The target is a DUF551 domain-containing protein from Pseudomonas.

Target sequence: MSDWIKCSERLPPIRQHVLAYRLGRKTNDGPFFAMTCGNEHRPWRYIDGDRCDITPTHWQPLPSPPTE

Starting antibody Fv, numbered sequentially along each chain: VH: QVQLVQSGAEVKKPGASVKVSCKASGYSFLLFAIHWVRQAPGQGLEWMGRIRVGIGITKYAPRLQDRVTMTRDTSTSTVYMELSSLRSEDTAVYYCARLILQTPRLMSVWGQGTTVTVSS VL: DVVMTQSPLSLPVTLGQPASISCKSSQSLVDDDGDNLLNWFQQRPGQSPRRLIYKGSDRDSGVPDRFSGSGSGTDFTLKISRVEAEDVGVYYCMQAEETPFTFGQGTRLEIK

Predicted complex (target, then binder):
């Protein structure tokens, strides 16, 4: 089972690629791949390095790579 | 092989619109943005904007935002850039690109370019 | 918008000699992790641009080591230690710290 982590509770380790999701009141965005940086106010970037135009509310770690 | 293949050259009159396509292959299309950059004859490069393919969110250069629209069709792995109210100064080669701005091991890839000529 | 200023705009060079291109930004390009969001691109005649350098100094895969990037903040330099015939083209710096992303005017490198 995939467990979403609230960004308000904790952020992923810096530069770790994760799945992110923005759960809004009226609209949603995601899932999308993202990472965090050291910025206290705008920590989220897409995995290509661009700053996120949306603020994720939830994230989860990526699964381990397949072994076969 | 990551590849971006663009639609062919276009000749347009002032006031018309142009829609250029960019078909992606060889990578996970939904994970990245596609950027559009144009180059007028003998001139430098101008960033026009980008679309986050998976979520459809766009950002446009302020100079163009009233005339440019970027869309995608995830079923065909294709991004479109439409520029309306064409003027002669819109004559340029238009490139799509998957730009990787700072992440190691991921390469930036450019399409072959699409020449758009706006003549009276 | 962040203004990117390249110099020189035209750079004739003798084969085998070094070349140096300057790029200056109107504001710091250092991001929150201390990285410079500055890229260098090469555009050979008739071709699409190709990235050479990212983060101000890191060579992209497959780029010869005669290309090097240096600088930080607002002042950046691309150097070619020994110019070869295949290096003819236009070189652009581009900032990716804030949208709209902006390019320098380009530096045309030619063999004299």
């Amino acid at each position: 089972m995939s467990d979403w982590i609230k960004c308000s509770e904790r952020l992923p380790p810096i530069r770790q690629h994760v799945l992110a999701y923005r759960l809004g009141r009226k609209t949603n965005d995601g899932p999308f791949f993202a990472m965090t940086c050291g910025n206290e106010h705008r920590p989220w970037r897409y995995i290509d390095g661009d700053r996120c135009d949306i603020t994720p509310t939830h994230w989860q770690p990526l699964p381990s790579p397949p072994t076969e | 092989q990551v590849q971006l293949v663009q639609s062919g050259a276009e000749v347009k009159k002032p006031g018309a619109s142009v829609k250029v396509s960019c078909k992606a292959s060889g990578y996970s299309f939904l994970l990245f943005a596609i950027h559009w950059v144009r180059q007028a004859p003998g001139q430098g490069l101008e960033w026009m904007g980008r679309i986050r393919v998976g979520i459809g969110i766009t950002k446009y250069a302020p100079r163009l935002q009233d005339r440019v629209t970027m869309t995608r069709d995830t079923s065909t792995s294709t991004v479109y850039m439409e520029l309306s109210s064409l003027r002669s100064e819109d004559t340029a080669v238009y490139y799509c690109a998957r730009l990787i701005l700072q992440t190691p091991r991921l390469m930036s890839v450019w399409g072959q370019g699409t020449t758009v000529t706006v003549s009276s | 918008d962040v203004v990117m200023t390249q110099s020189p705009l035209s750079l004739p060079v003798t084969l085998g000699q070094p070349a140096s291109i300057s790029c200056k930004s109107s504001q710091s390009l250092v991001d929150d992790d201390g990285d410079n969001l500055l890229n260098w691109f090469q555009q050979r005649p008739g071709q699409s641009p190709r990235r050479l350098i990212y983060k101000g100094s890191d060579r992209d895969s497959g780029v010869p080591d005669r290309f090097s990037g240096s600088g930080s903040g607002t002042d950046f330099t691309l150097k070619i230690s020994r110019v070869e015939a295949e290096d003819v083209g236009v070189y652009y710096c581009m900032q990716a710290e804030e949208t709209p992303f902006t390019f320098g005017q380009g530096t045309r490198l030619e063999i004299k």

All structures and binding outcomes here are computed, and none has been measured.

## Variant 1

The light-chain changes are D to S at position 32 and F to W at position 101. D32 hydrogen-bonds to target N39 and pairs with target R51, while F101 grazes target D50. Introducing both raises predicted affinity, and this variant becomes the incumbent. S32 only rests against N39, W101 still grazes D50, and heavy-chain L31 gains contact with target I47. These contacts do not readily explain the gain.

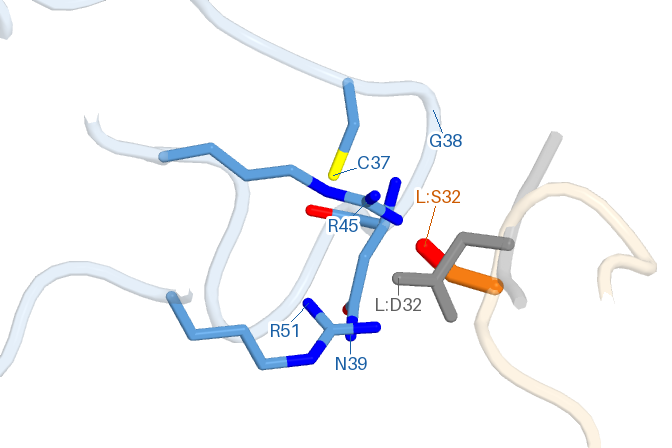
Light-chain D to S at position 32 near target N39 and R51, with the old side chain gray, the new orange and target residues blue. Each close-up shows one of several predicted models, with close polar atoms joined by dashes; a bond that most other predictions lack is treated as absent in the text.

## Variant 2

The heavy-chain changes are R to Y at position 52 and I to N at position 100. R52 lies against target Y46 and pairs with target D48 and D50; I100 brushes D48. Against the incumbent, the pair likely loses on binding. Y52 retains only Y46 and N100 still brushes D48, so losing polar bonds to the aspartates is a plausible cause.

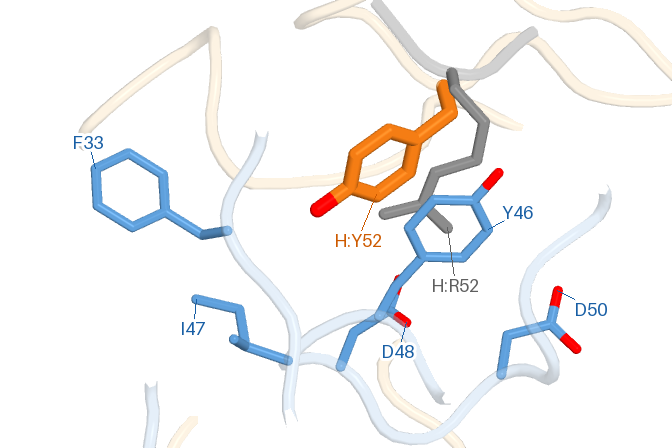
Heavy-chain R to Y at position 52, with target Y46, D48 and D50.

## Variant 3

Heavy-chain I to K at position 57 accompanies light-chain S to D at position 32. The old residues touch target I54 and N39, respectively. Binding is predicted to be impaired. K57 meets target D53 and I54, and D32 regains its bonds to target N39 and R51. However, the pose shifts, separating heavy-chain I55 from target F32 and breaking the bridge from light-chain D33 to target R15, which may outweigh the gains.

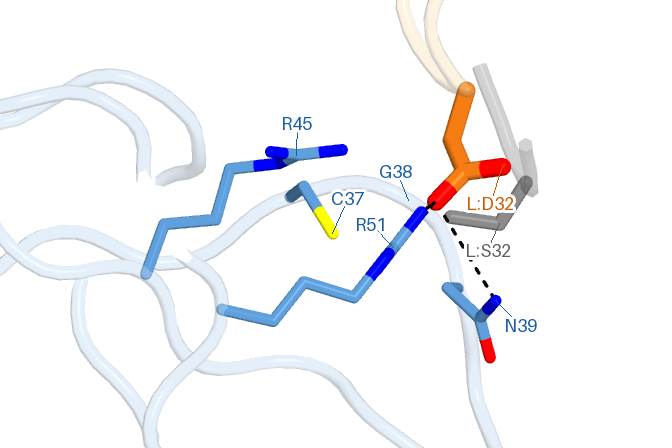
Light-chain S to D at position 32, with target C37, G38, N39 and R51.

## Variant 4

Heavy-chain L to V at position 101 shortens a residue that skims target D48. Modelled binding is preserved, and the incumbent stays. V101 skims target D50 instead. Heavy-chain T103 gains a hydrogen bond to the D48 backbone while heavy-chain R50 loses its bridge to D50, effects that may cancel.

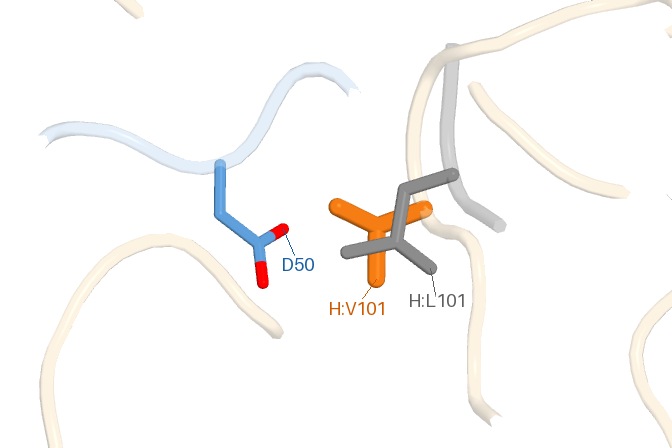
Heavy-chain L to V at position 101, with target D50.

## Variant 5

Light-chain S to T at position 32 adds a methyl group to a residue touching target N39. Introducing it keeps predicted affinity about level, and it is not adopted. T32 holds that contact and adds a hydrogen bond to N39, which apparently contributes little.

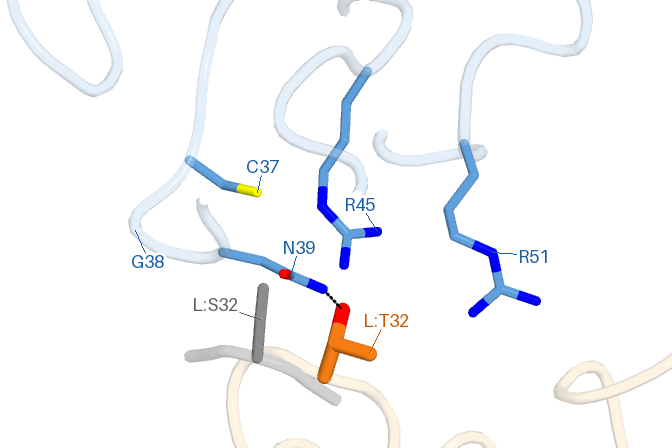
Light-chain S to T at position 32, with target G38 and N39.

## Variant 6

Heavy-chain I to L at position 55 joins light-chain S to D at position 32. The old residues contact target F32 and N39, respectively. The pair likely ties on binding with the incumbent, which stays. L55 reaches target D29, F32 and Y46, and D32 bonds to target N39 and R51. The cost of stripping water from aspartate may offset these additions.

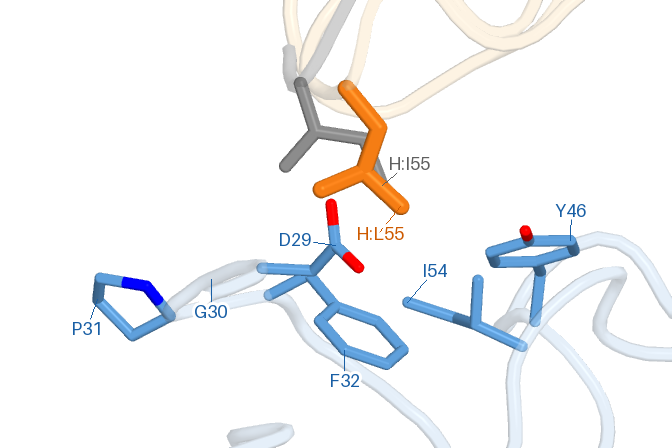
Heavy-chain I to L at position 55, with target D29, F32 and Y46.

## Variant 7

Heavy-chain A to Y at position 33 comes with light-chain D to Y at position 33. A33 lightly touches target D48; D33 pairs with target R15 and R45 and hydrogen-bonds to the target G38 backbone. Predicted binding is severely impaired. The complex cannot be placed reliably, so new contacts are unknown. Crowding near D48, lost charge pairing or both could be responsible.

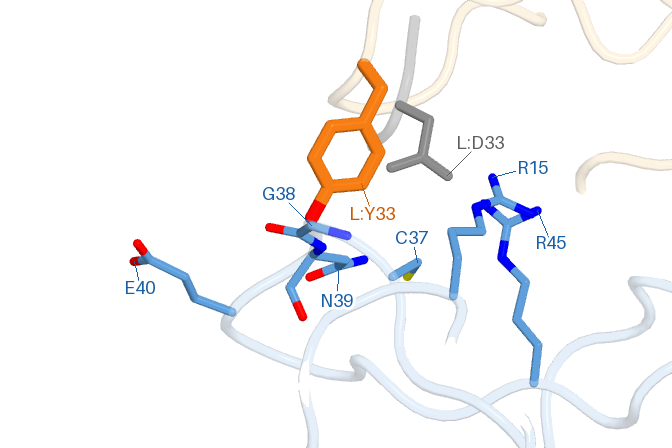
Light-chain D to Y at position 33, laid onto the earlier design's pose, with target R15, G38 and R45.

## Variant 8

The heavy-chain changes are K to Y at position 59 and Q to V at position 102. K59 grazes target D53, while Q102 hydrogen-bonds to target R45 and rests on target G49. Computed binding is diminished. Y59 finds no stable partner, and V102 only brushes target R15, M35, D48 and G49. The loss may reflect the missing hydrogen bond or weaker attraction to D53.

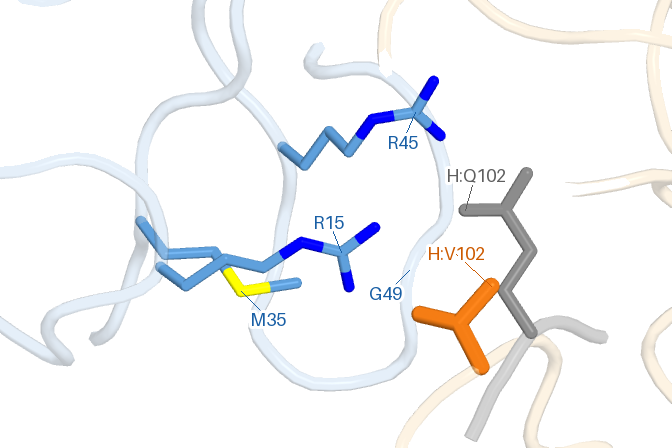
Heavy-chain Q to V at position 102, with target R15, M35, R45 and G49.

## Variant 9

The heavy-chain changes are R to L at position 52 and I to L at position 55. R52 engages target Y46, D48 and D50, and I55 touches target F32. Introducing both sharply lowers predicted affinity, and no dependable pose emerges. Because L55 is tolerated in variant 6, suspicion falls on L52, whose side chain cannot bond to the aspartates.

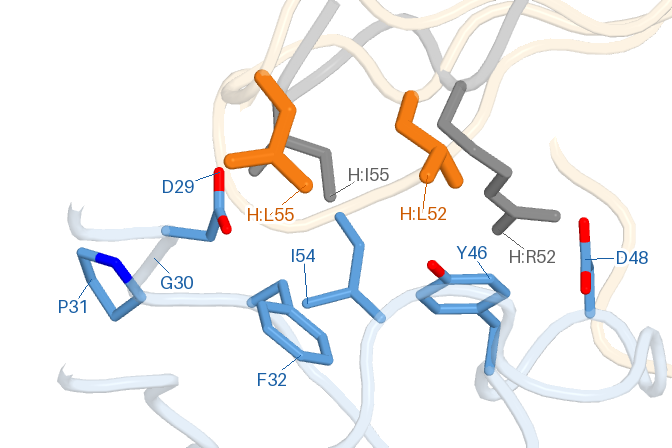
Heavy-chain R to L at position 52 and I to L at position 55, with target F32, Y46 and D48.

## Variant 10

The heavy-chain changes are A to G at position 33 and R to Q at position 52. A33 skims target D48, while R52 contacts target Y46 and pairs with target D48 and D50. Against the incumbent, this variant likely wins on binding, and both changes carry forward. The G33 backbone and Q52 both hydrogen-bond to D48, and Q52 keeps Y46. Smaller residues may let D48 settle against neutral donors, although neither change is tested alone.

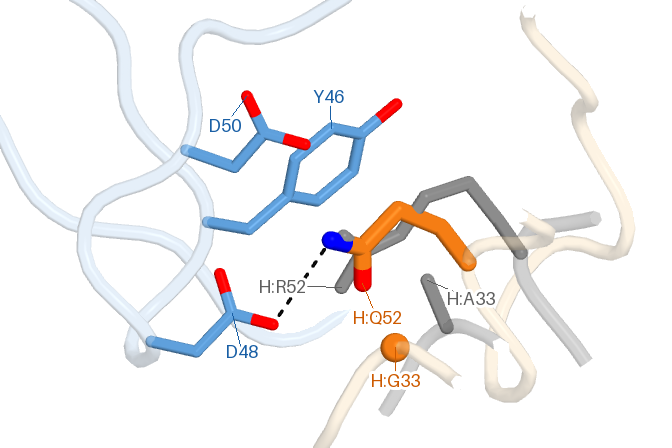
Heavy-chain A to G at position 33 and R to Q at position 52, with target Y46, D48 and D50.

## Variant 11

Light-chain D to S at position 31 replaces a salt-bridge partner of target R45. Predicted binding is essentially unchanged, and the incumbent keeps D31. S31 scarcely reaches R45, suggesting that this bridge is dispensable in this setting.

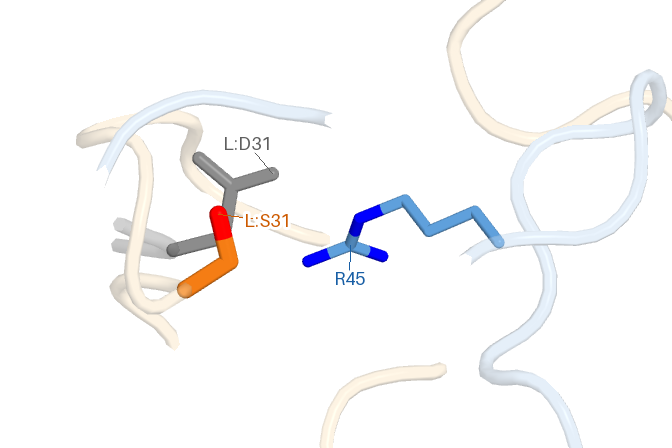
Light-chain D to S at position 31, with target R45.

## Variant 12

Light-chain L to Y at position 37 alters a CDR-L1 residue with no consistent target contact. Modelled binding is enhanced, making this the incumbent. Y37 lies against target R45 and hydrogen-bonds to it, plausibly because its ring and hydroxyl span a gap that leucine cannot. Nearby, light-chain D31 gains bonds to target N39 and R51, and light-chain E97 pairs with R45, while heavy-chain Q102 releases it.

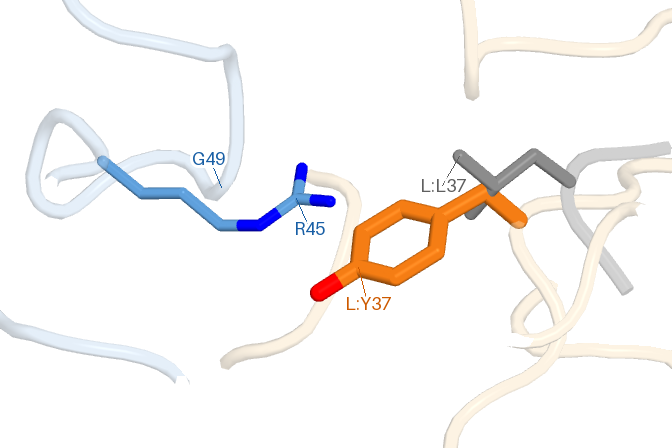
Light-chain L to Y at position 37, with target R45 and G49.

## Variant 13

The heavy-chain changes are Q to L at position 52 and L to D at position 101. Q52 touches target Y46 and hydrogen-bonds to target D48; L101 bonds backbone to backbone with D48 and rests on target G49. Introducing both greatly lowers predicted affinity, leaving no trustworthy pose. L52 removes a donor and D101 brings negative charge toward an acidic loop, so either could contribute.

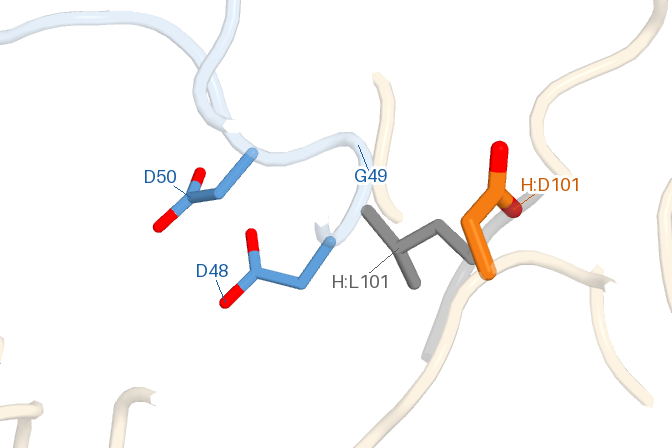
Heavy-chain L to D at position 101, laid onto the earlier design's pose, with target D48, G49 and D50.

## Variant 14

Heavy-chain I to V at position 55 accompanies light-chain D to Y at position 31. I55 touches target F32, and D31 bonds to target N39, R45 and R51. Against the incumbent, the pair likely loses on binding. V55 contacts target F32 and Y46, whereas Y31 merely grazes N39 and R51. Trading the aspartate's polar network for a bulky ring seems the likelier cause.

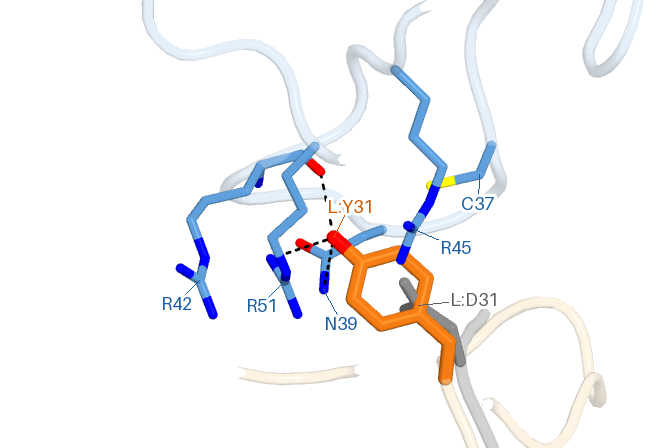
Light-chain D to Y at position 31, with target N39, R45 and R51.

## Variant 15

The heavy-chain changes are L to R at position 101 and T to F at position 103. L101 contacts target D48 and G49, and T103 hydrogen-bonds to the target I47 backbone. Binding is expected to be impaired. R101 keeps the backbone bond to D48 and adds a hydrogen bond to G49, but approaches target R45 and R51. F103 exchanges the I47 bond for contact with target M35. Charge repulsion, the lost bond or both may explain the decline.

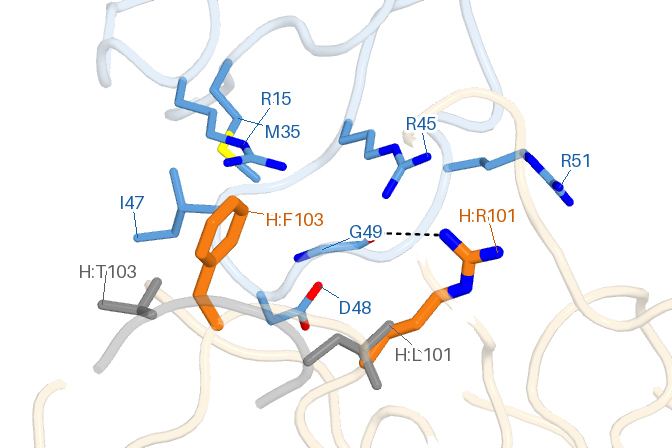
Heavy-chain L to R at position 101 and T to F at position 103, with target M35, R45, I47 and R51.

## Final design

Variant 12 is the best overall, with a confidently modelled interface and far better predicted binding than the start. It carries heavy-chain G33 and Q52 and light-chain S32, Y37 and W101.

Final sequence: VH: QVQLVQSGAEVKKPGASVKVSCKASGYSFLLFGIHWVRQAPGQGLEWMGRIQVGIGITKYAPRLQDRVTMTRDTSTSTVYMELSSLRSEDTAVYYCARLILQTPRLMSVWGQGTTVTVSS VL: DVVMTQSPLSLPVTLGQPASISCKSSQSLVDSDGDNYLNWFQQRPGQSPRRLIYKGSDRDSGVPDRFSGSGSGTDFTLKISRVEAEDVGVYYCMQAEETPWTFGQGTRLEIK

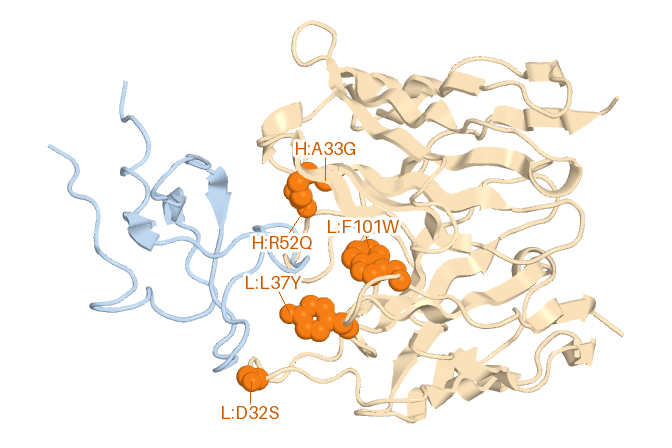
The final complex, with the target pale blue, the binder pale orange and side chains that differ from the start as orange spheres.

The predictions favor hydrogen-bond donors around target D48: glutamine at heavy-chain position 52 and the backbones of heavy-chain G33 and L101. Alongside, heavy-chain T103 bonds to the target I47 backbone, and heavy-chain R50 pairs with target D50 and D53. Hydrophobic heavy-chain L31, F32, I55 and I57 cover target F32, F33, I47 and I54.

For the target's basic residues R15, R42, R45 and R51, the favored design supplies acidic light-chain D31, D33, D35, E97 and E98. Light-chain Y37, against target R45, is the only predicted gain traced to a single change. Light-chain position 32 accepts small polar residues, and light-chain W101 rests on target D50.

The predictions disfavor leucine or tyrosine at heavy-chain position 52, either charge at heavy-chain position 101, and nonpolar replacements at heavy-chain positions 102 and 103. Tyrosine also fares poorly at heavy-chain position 33 and light-chain positions 31 and 33. Each of these cautions rests on paired changes, so individual blame remains an inference.